# A minibinder on the helical face of a DUF403 protein

The surface covered by this binder is built almost entirely from helices and mixes nonpolar patches with charged side chains. It belongs to a DUF403 domain-containing protein from Burkholderiales. The 71-residue minibinder lays its long first helix across this face, with further contacts from its other two helices and its loops.

Target sequence: MLSRTADHLFWMSRYTERAENTARMLDVNYQTSLLPQSQAVAQMGWQGLLSISELLYSYKERHGEIQAREVMDFMVKDESNPSSIMSCLSAARENARAVRGALTTEVWETQNTTWLEVKRMIKSGDFEKTLRSFLSG

Starting binder: SGKLTLVERYARKFSKLRKKILKNAKEVGKKKPKALRAYEKEERKAKRLGLFPFNSEEFDKNVEKIFKKYF

In silico complex, binder last:
Amino acid sequence: MLSRTADHLFWMSRYTERAENTARMLDVNYQTSLLPQSQAVAQMGWQGLLSISELLYSYKERHGEIQAREVMDFMVKDESNPSSIMSCLSAARENARAVRGALTTEVWETQNTTWLEVKRMIKSGDFEKTLRSFLSG
Amino acid sequence: SGKLTLVERYARKFSKLRKKILKNAKEVGKKKPKALRAYEKEERKAKRLGLFPFNSEEFDKNVEKIFKKYF
């Protein structure tokens, strides 16, 4: 019992860390895209993100050419991408469910509200507004 | 301040959540101090080697071995 509890808690942490890293990589590429640069250089930045994530092949299989909007969709909301923010938060939530009795109220509530907020952002189109803001700048 | 991009705001939120989860996990792990120390050693090694988040398969396998050994 205790070993499964610790196991699930550490995996919650691991999946949440993946979501954080995915978000930070997107943020870095977004901030870089605000700099004056050629379209080819900007495309190389998004390709680099996919290459570092080891997702270039699976992205190209689904989307073909590298486009900022499609890369952001792939990394945020595509549940077939195991590194997407949504996939990572879902996996963390599944581990949280498995050990709910061992979670502090603060951890459970924060996990649950974080997961719900991301789902709402994706469902309501707020993600698309963020994507538009990135691309229009 | 409140001028962060939406993506940056979520990265900060995930960071805070991860830290809370890890604190909870370490409190539970204090009941198995050998396992906790072994995990922390592996985590420091993986961070030093730059294995997160993309080359973590070996770390994940080693963590699983640690839990099987001590639990």

All structures and effects described here are computed predictions, unverified by measurement. Each trial mutates the template, the best design so far, which stays in place unless a variant improves on it.

## The first helix and its approach

According to the structural model, Thr5→Ser leaves binding about the same. In the loop before the first helix, serine keeps threonine's hydrogen bond to target Asp27 but loses contact with target Tyr30. The extra methyl group appears dispensable, though the template retains it.

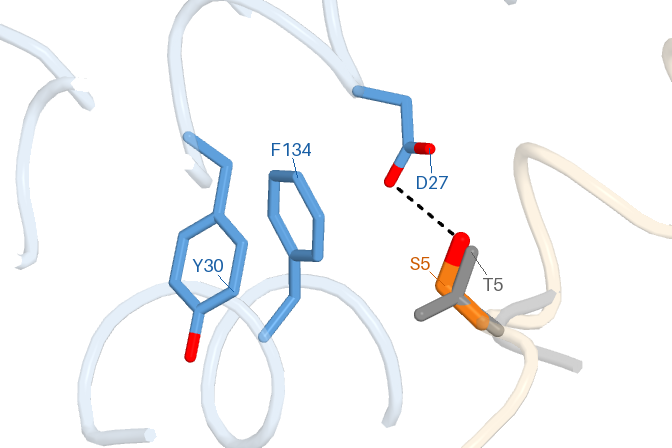
Thr5→Ser beside target Asp27 and Tyr30, with the old side chain gray, the new one orange and target residues blue. Here and below, any dashes link polar atoms that lie close in one sampled model; only those that persist from model to model count as bonds in the text.

For Val28→Ser, the predicted binding verdict is strongly unfavorable. Valine, late in the first helix, rests against target Leu9, whereas the variant has no reliable placement. A small hydroxyl-bearing side chain is probably a poor partner for that leucine.

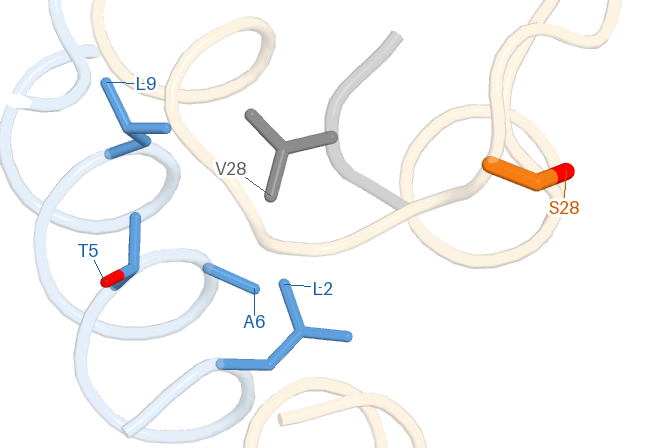
Val28→Ser, overlaid on the template's pose, near target Leu2, Ala6 and Leu9.

The computed effect of Glu8→Arg/Phe14→Lys on binding is a large loss, and the complex becomes uncertain. Binder Glu8 lies near the like-charged target Asp27, so arginine looks reasonable there. Binder Phe14, however, fills a largely nonpolar pocket that includes target Ala19, Ile85, Leu89 and Val118. Burying lysine's charge is the likelier problem, although the mutations are not separated.

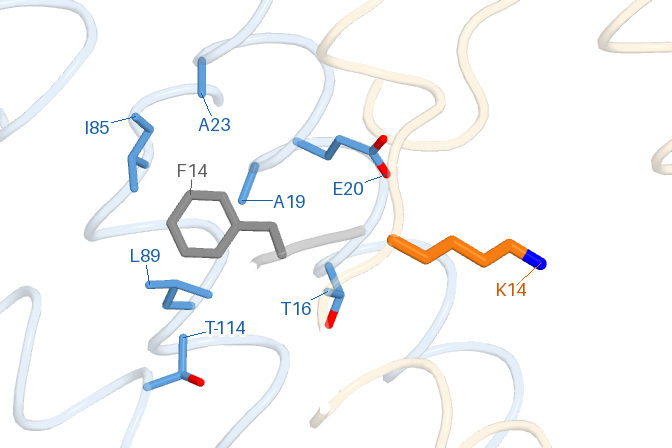
Phe14→Lys, overlaid on the template's pose, among target Ala19, Ile85 and Leu89.

Grafting Ile21→Trp onto the template greatly loosens its predicted grip. Isoleucine fits against target Met12 and Ser13, while the variant finds no dependable pose. The indole ring is probably too large for this space between helices.

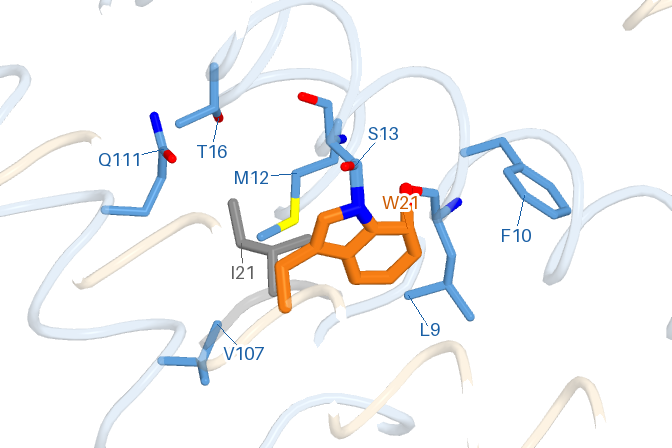
Ile21→Trp near target Leu9, Met12 and Ser13.

In the model, Asn24→Trp/Phe67→Val decreases binding and leaves the docking unresolved. Binder Asn24 hydrogen-bonds to the target backbone at Ala102 and Thr104, an arrangement tryptophan is unlikely to reproduce. Binder Phe67, in the third helix, covers target Asp7 and Phe10, which valine may be too short to reach. Either change could be responsible.

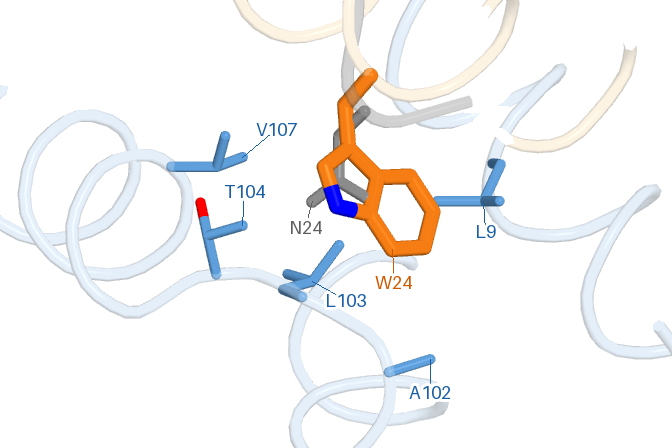
Asn24→Trp beside target Ala102, Thr104 and Val107.

For Ala25→Leu, the modelled verdict is strongly favorable. Alanine already touches target Leu9 and Phe10; leucine keeps both and reaches target Ala6, apparently filling spare hydrophobic space. Target Leu9 also trades its contact with binder Val28 for one with binder Ile21. This variant becomes the template.

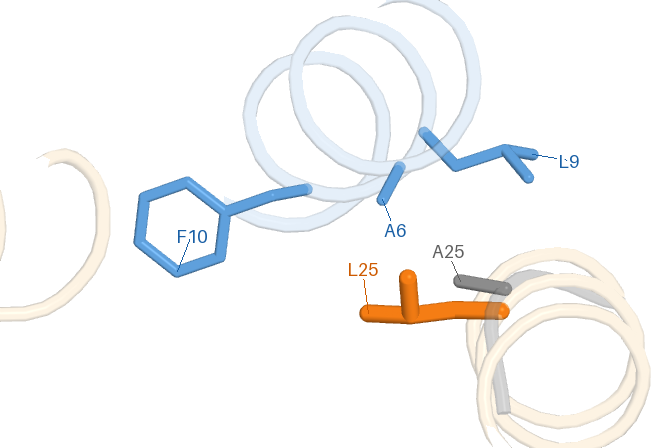
Ala25→Leu against target Ala6, Leu9 and Phe10.

## The middle of the first helix

The predicted effect of Ser15→Asp on binding is unfavorable. Serine hydrogen-bonds to target Glu20. Aspartate remains close but replaces that bond with a pairing of negative charges, which presumably repel.

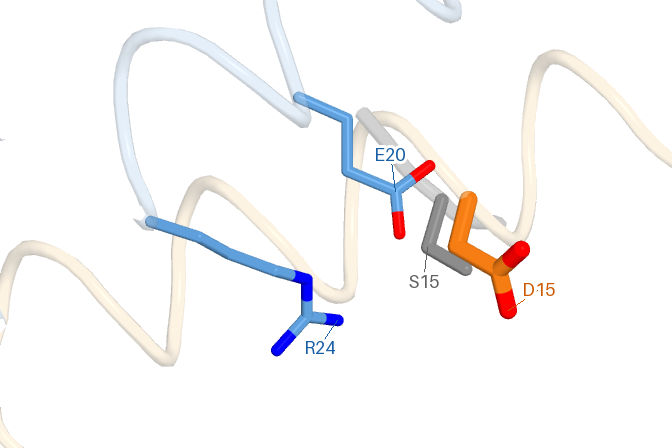
Ser15→Asp near target Glu20 and Arg24.

Adding Tyr10→Gln/Leu17→Asn is expected to loosen the template's grip sharply, and no trustworthy pose emerges. Binder Tyr10 lies over target Glu117, Val118 and Met121, while binder Leu17 nestles among target Thr16, Thr110, Gln111 and Thr114. Although polar, those threonines offer methyl groups for packing. Both amide replacements probably sacrifice useful nonpolar surface.

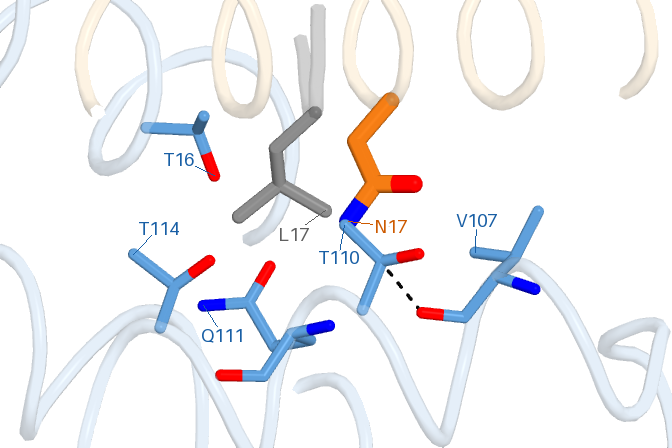
Leu17→Asn among target Thr16, Thr110, Gln111 and Thr114.

According to the model, Tyr10→Gln/Phe14→Ser greatly decreases binding, leaving the binder's position in doubt. Two aromatic rings disappear, and serine would leave the pocket at target Ile85 and Leu89 mostly empty. Because the glutamine also appears in the preceding trial, it could contribute to both losses.

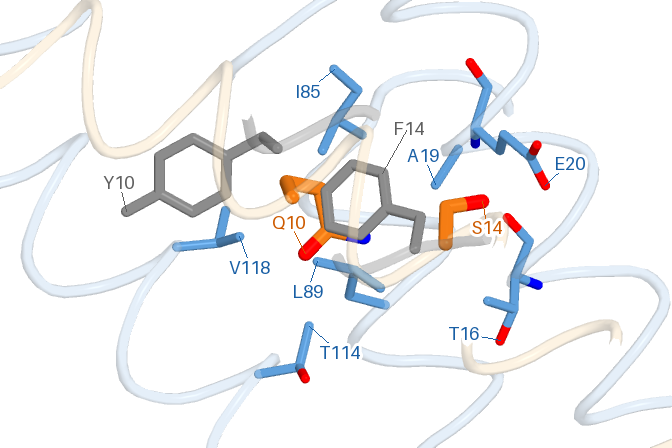
Tyr10→Gln/Phe14→Ser, overlaid on the template's pose, with target Ile85, Leu89 and Val118.

For Arg18→Lys/Val28→Asn, the computed verdict is strongly unfavorable, with no settled pose. Binder Arg18 runs along target Thr16 and Glu17 and forms a salt bridge with target Glu20. Lysine preserves the charge but lacks arginine's reach and branched hydrogen-bonding tip. Binder Val28 now only grazes the target, but its earlier sensitivity to serine cautions against blaming lysine alone.

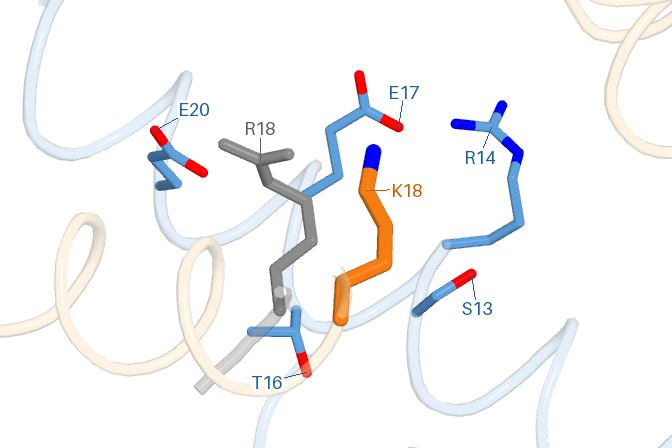
Arg18→Lys, overlaid on the template's pose, near target Thr16, Glu17 and Glu20.

The prediction for Tyr10→Phe/Leu17→Phe is a large loss of binding, and the variant cannot be placed reliably. The first mutation removes only a hydroxyl from the ring over target Val118 and Met121. The second puts a rigid ring where leucine fits between target Thr16 and Thr114. Crowding there is plausible, though not tested alone.

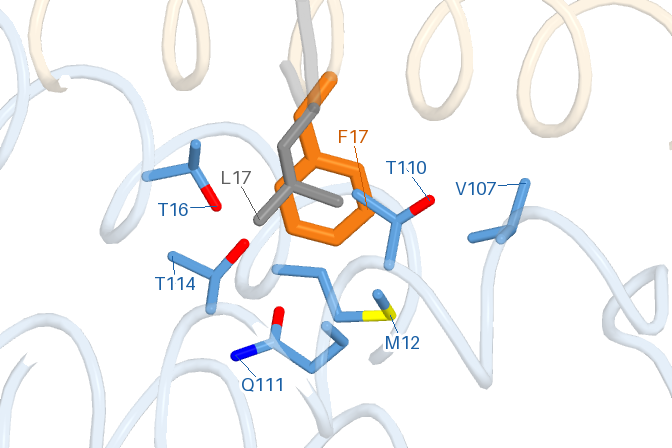
Leu17→Phe among target Thr16, Thr110, Gln111 and Thr114.

Grafting Lys20→Arg/Leu25→Thr onto the template severely weakens its modelled grip, and no clear docking remains. Binder Lys20 makes a salt bridge to target Glu106 and a hydrogen bond to target Thr110, a geometry arginine may not match. Threonine, meanwhile, is shorter and more polar than leucine and probably undoes the packing against target Ala6, Leu9 and Phe10.

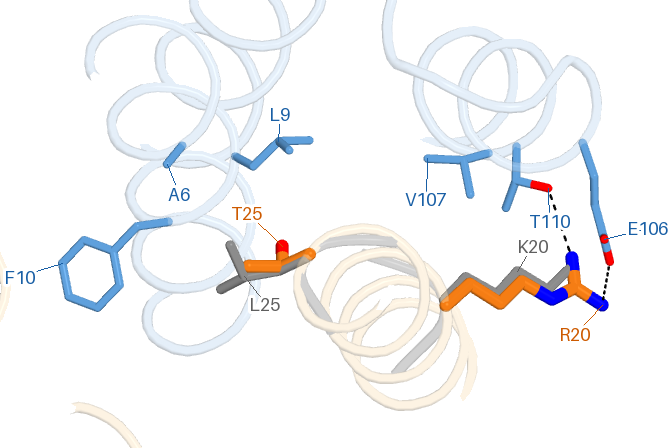
Lys20→Arg/Leu25→Thr with target Leu9, Phe10, Glu106 and Thr110.

## The flanks of the interface and the third helix

In the structural model, Val7→Phe/Glu64→Leu increases binding. Early in the first helix, valine touches target Ala23 and Asp27, whereas phenylalanine spreads across target Leu26, Asp27, Tyr30, Met72 and Phe127. In the third helix, leucine gives up a hydrogen bond to target Trp11 but packs against it and removes a negative charge beside target Asp7. Either mutation may supply the gain, and both enter the template.

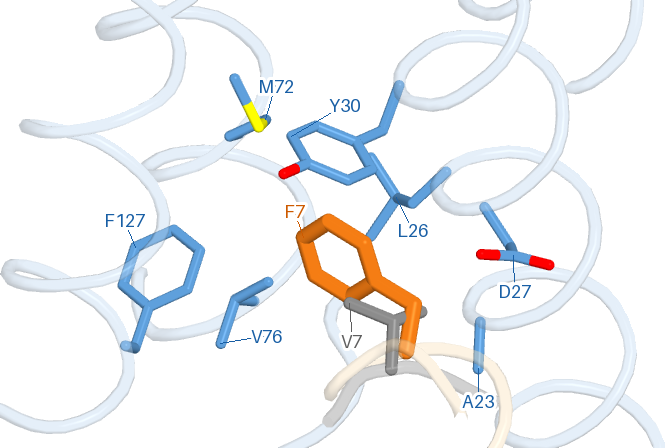
Val7→Phe near target Leu26, Tyr30, Met72 and Phe127.

For Thr5→Lys/Phe67→Met, the predicted verdict is unfavorable. Lysine makes no lasting contact, forfeiting the hydrogen bond to target Asp27 that threonine and serine both provide. Methionine retains target Ala6 and Phe10 but loses target Asp7. Both losses may matter.

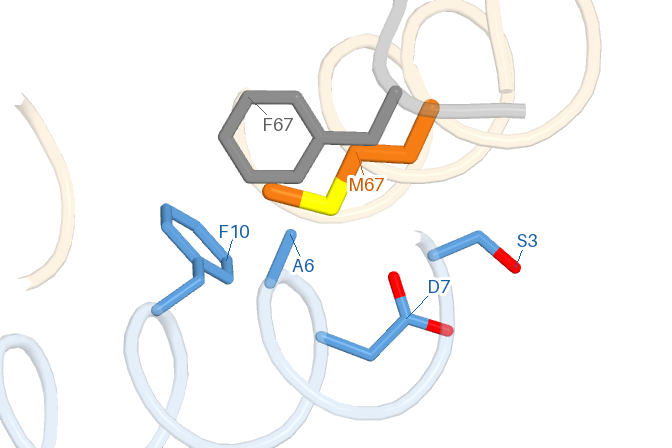
Phe67→Met beside target Ala6, Asp7 and Phe10.

The modelled effect of Leu22→Val/Phe67→His on binding is strongly unfavorable. In the first helix, valine scarcely reaches target Ser13, on which leucine rests. Histidine keeps target Asp7 but loses the nonpolar target residues Ala6 and Phe10. Thinner packing on two binder helices at once may explain the drop.

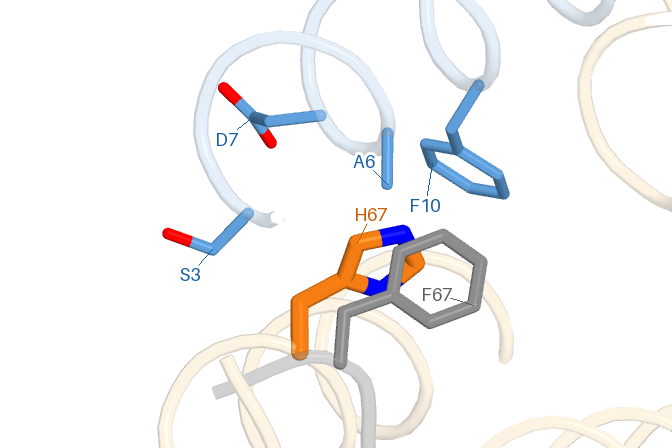
Phe67→His beside target Ala6, Asp7 and Phe10.

Introducing Glu8→Asp/Leu25→Val loosens the template's predicted grip. Aspartate loses glutamate's salt bridge to target Arg24 yet stays near the like-charged target Asp27. Valine only brushes target Leu9, where leucine also covers target Ala6 and Phe10. This is consistent with alanine and threonine being too short at binder position 25.

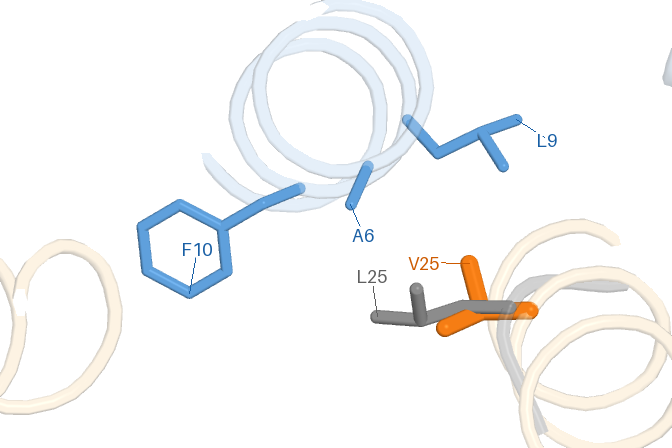
Leu25→Val near target Ala6, Leu9 and Phe10.

According to the model, Phe7→Ile leaves binding essentially unaffected. Isoleucine touches target Ala23, Leu26 and Asp27 but gives up target Tyr30, Met72 and Phe127. The contacts do not explain why this costs so little, but the ring seems unnecessary. The template keeps phenylalanine.

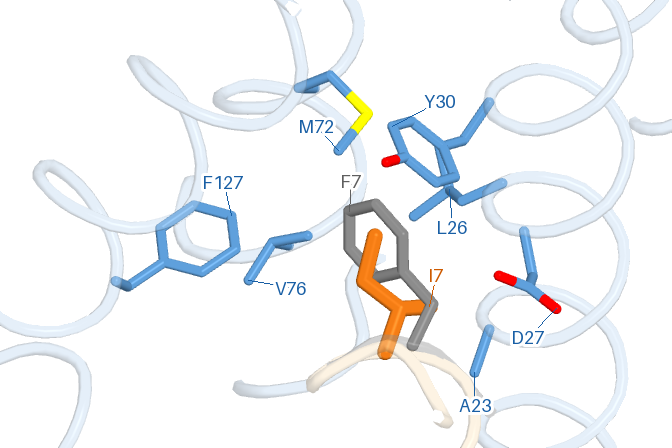
Phe7→Ile near target Ala23, Leu26, Asp27 and Tyr30.

## Around the target's amino-terminal helix

For Ile21→Thr/Asn24→Leu, the computed binding verdict is unfavorable. Threonine retains isoleucine's partners, target Leu9, Met12 and Ser13, but offers less nonpolar surface. Leucine packs against target Leu9 and Leu103 but cannot make asparagine's hydrogen bond to the backbone of target Thr104. Either mismatch in polarity could account for the result.

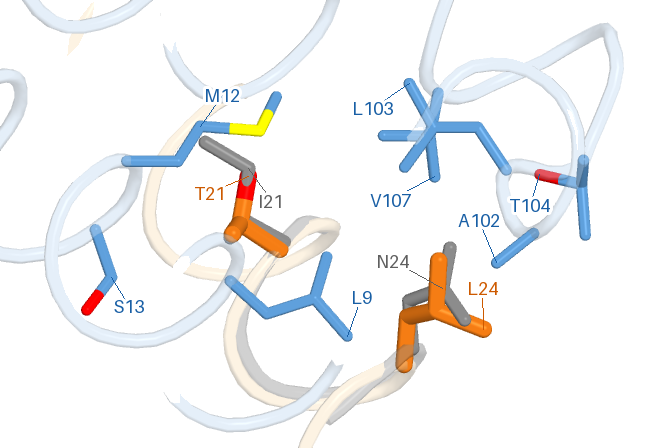
Ile21→Thr/Asn24→Leu with target Leu9, Met12, Ser13, Leu103 and Thr104.

The predicted effect of Gly29→Leu/Phe71→Leu on binding is favorable. Binder Gly29 has no persistent target contact, and leucine there only skims target Ala6. At the binder's carboxyl terminus, leucine keeps target Leu2 and Ser3 but loses target Ala6. These contacts do not explain the gain, though replacing flexible glycine may steady the first helix. Both mutations are carried forward.

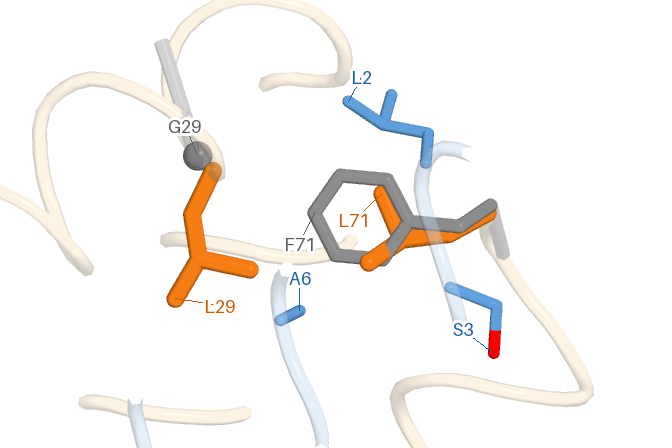
Gly29→Leu/Phe71→Leu near target Leu2, Ser3 and Ala6.

## The interface as a whole

The best design carries Val7→Phe/Ala25→Leu/Gly29→Leu/Glu64→Leu/Phe71→Leu. It is predicted to bind far better than the starting binder, and its interface is modelled with confidence.

Final binder: SGKLTLFERYARKFSKLRKKILKNLKEVLKKKPKALRAYEKEERKAKRLGLFPFNSEEFDKNVLKIFKKYL

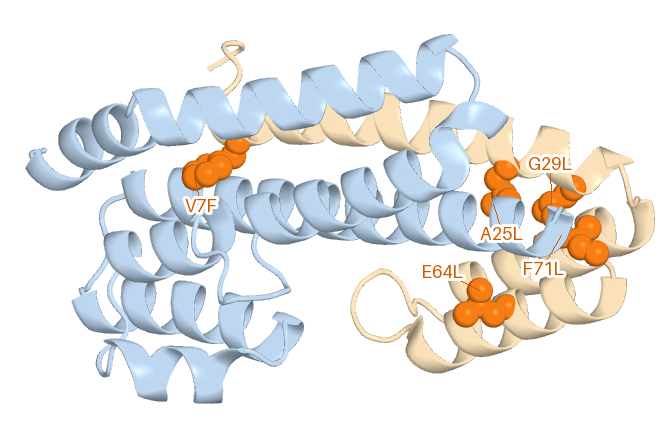
The final complex, with the target pale blue, the binder pale orange and side chains that differ from the start as orange spheres.

The predictions favor a first helix with a hydrophobic stripe sized to the target. The clearest preferences, from single mutations, are leucine over alanine at binder position 25, isoleucine over tryptophan at 21 and valine over serine at 28. Paired mutations suggest keeping binder Tyr10, Phe14, Leu17 and Leu22, with Phe67 over target Phe10 and leucines at binder positions 29, 64 and 71. Binder position 7 accepts either phenylalanine or isoleucine.

Beside this stripe, the favored designs keep specific polar partners: a hydroxyl at binder position 5 for target Asp27, binder Ser15 and Arg18 for target Glu20, binder Lys20 for target Glu106, and binder Asn24 for the target backbone at Thr104. The predictions argue against an acid facing target Glu20, polar or shortened side chains in the core of the stripe, and bulky rings at binder positions 17, 21 and 24.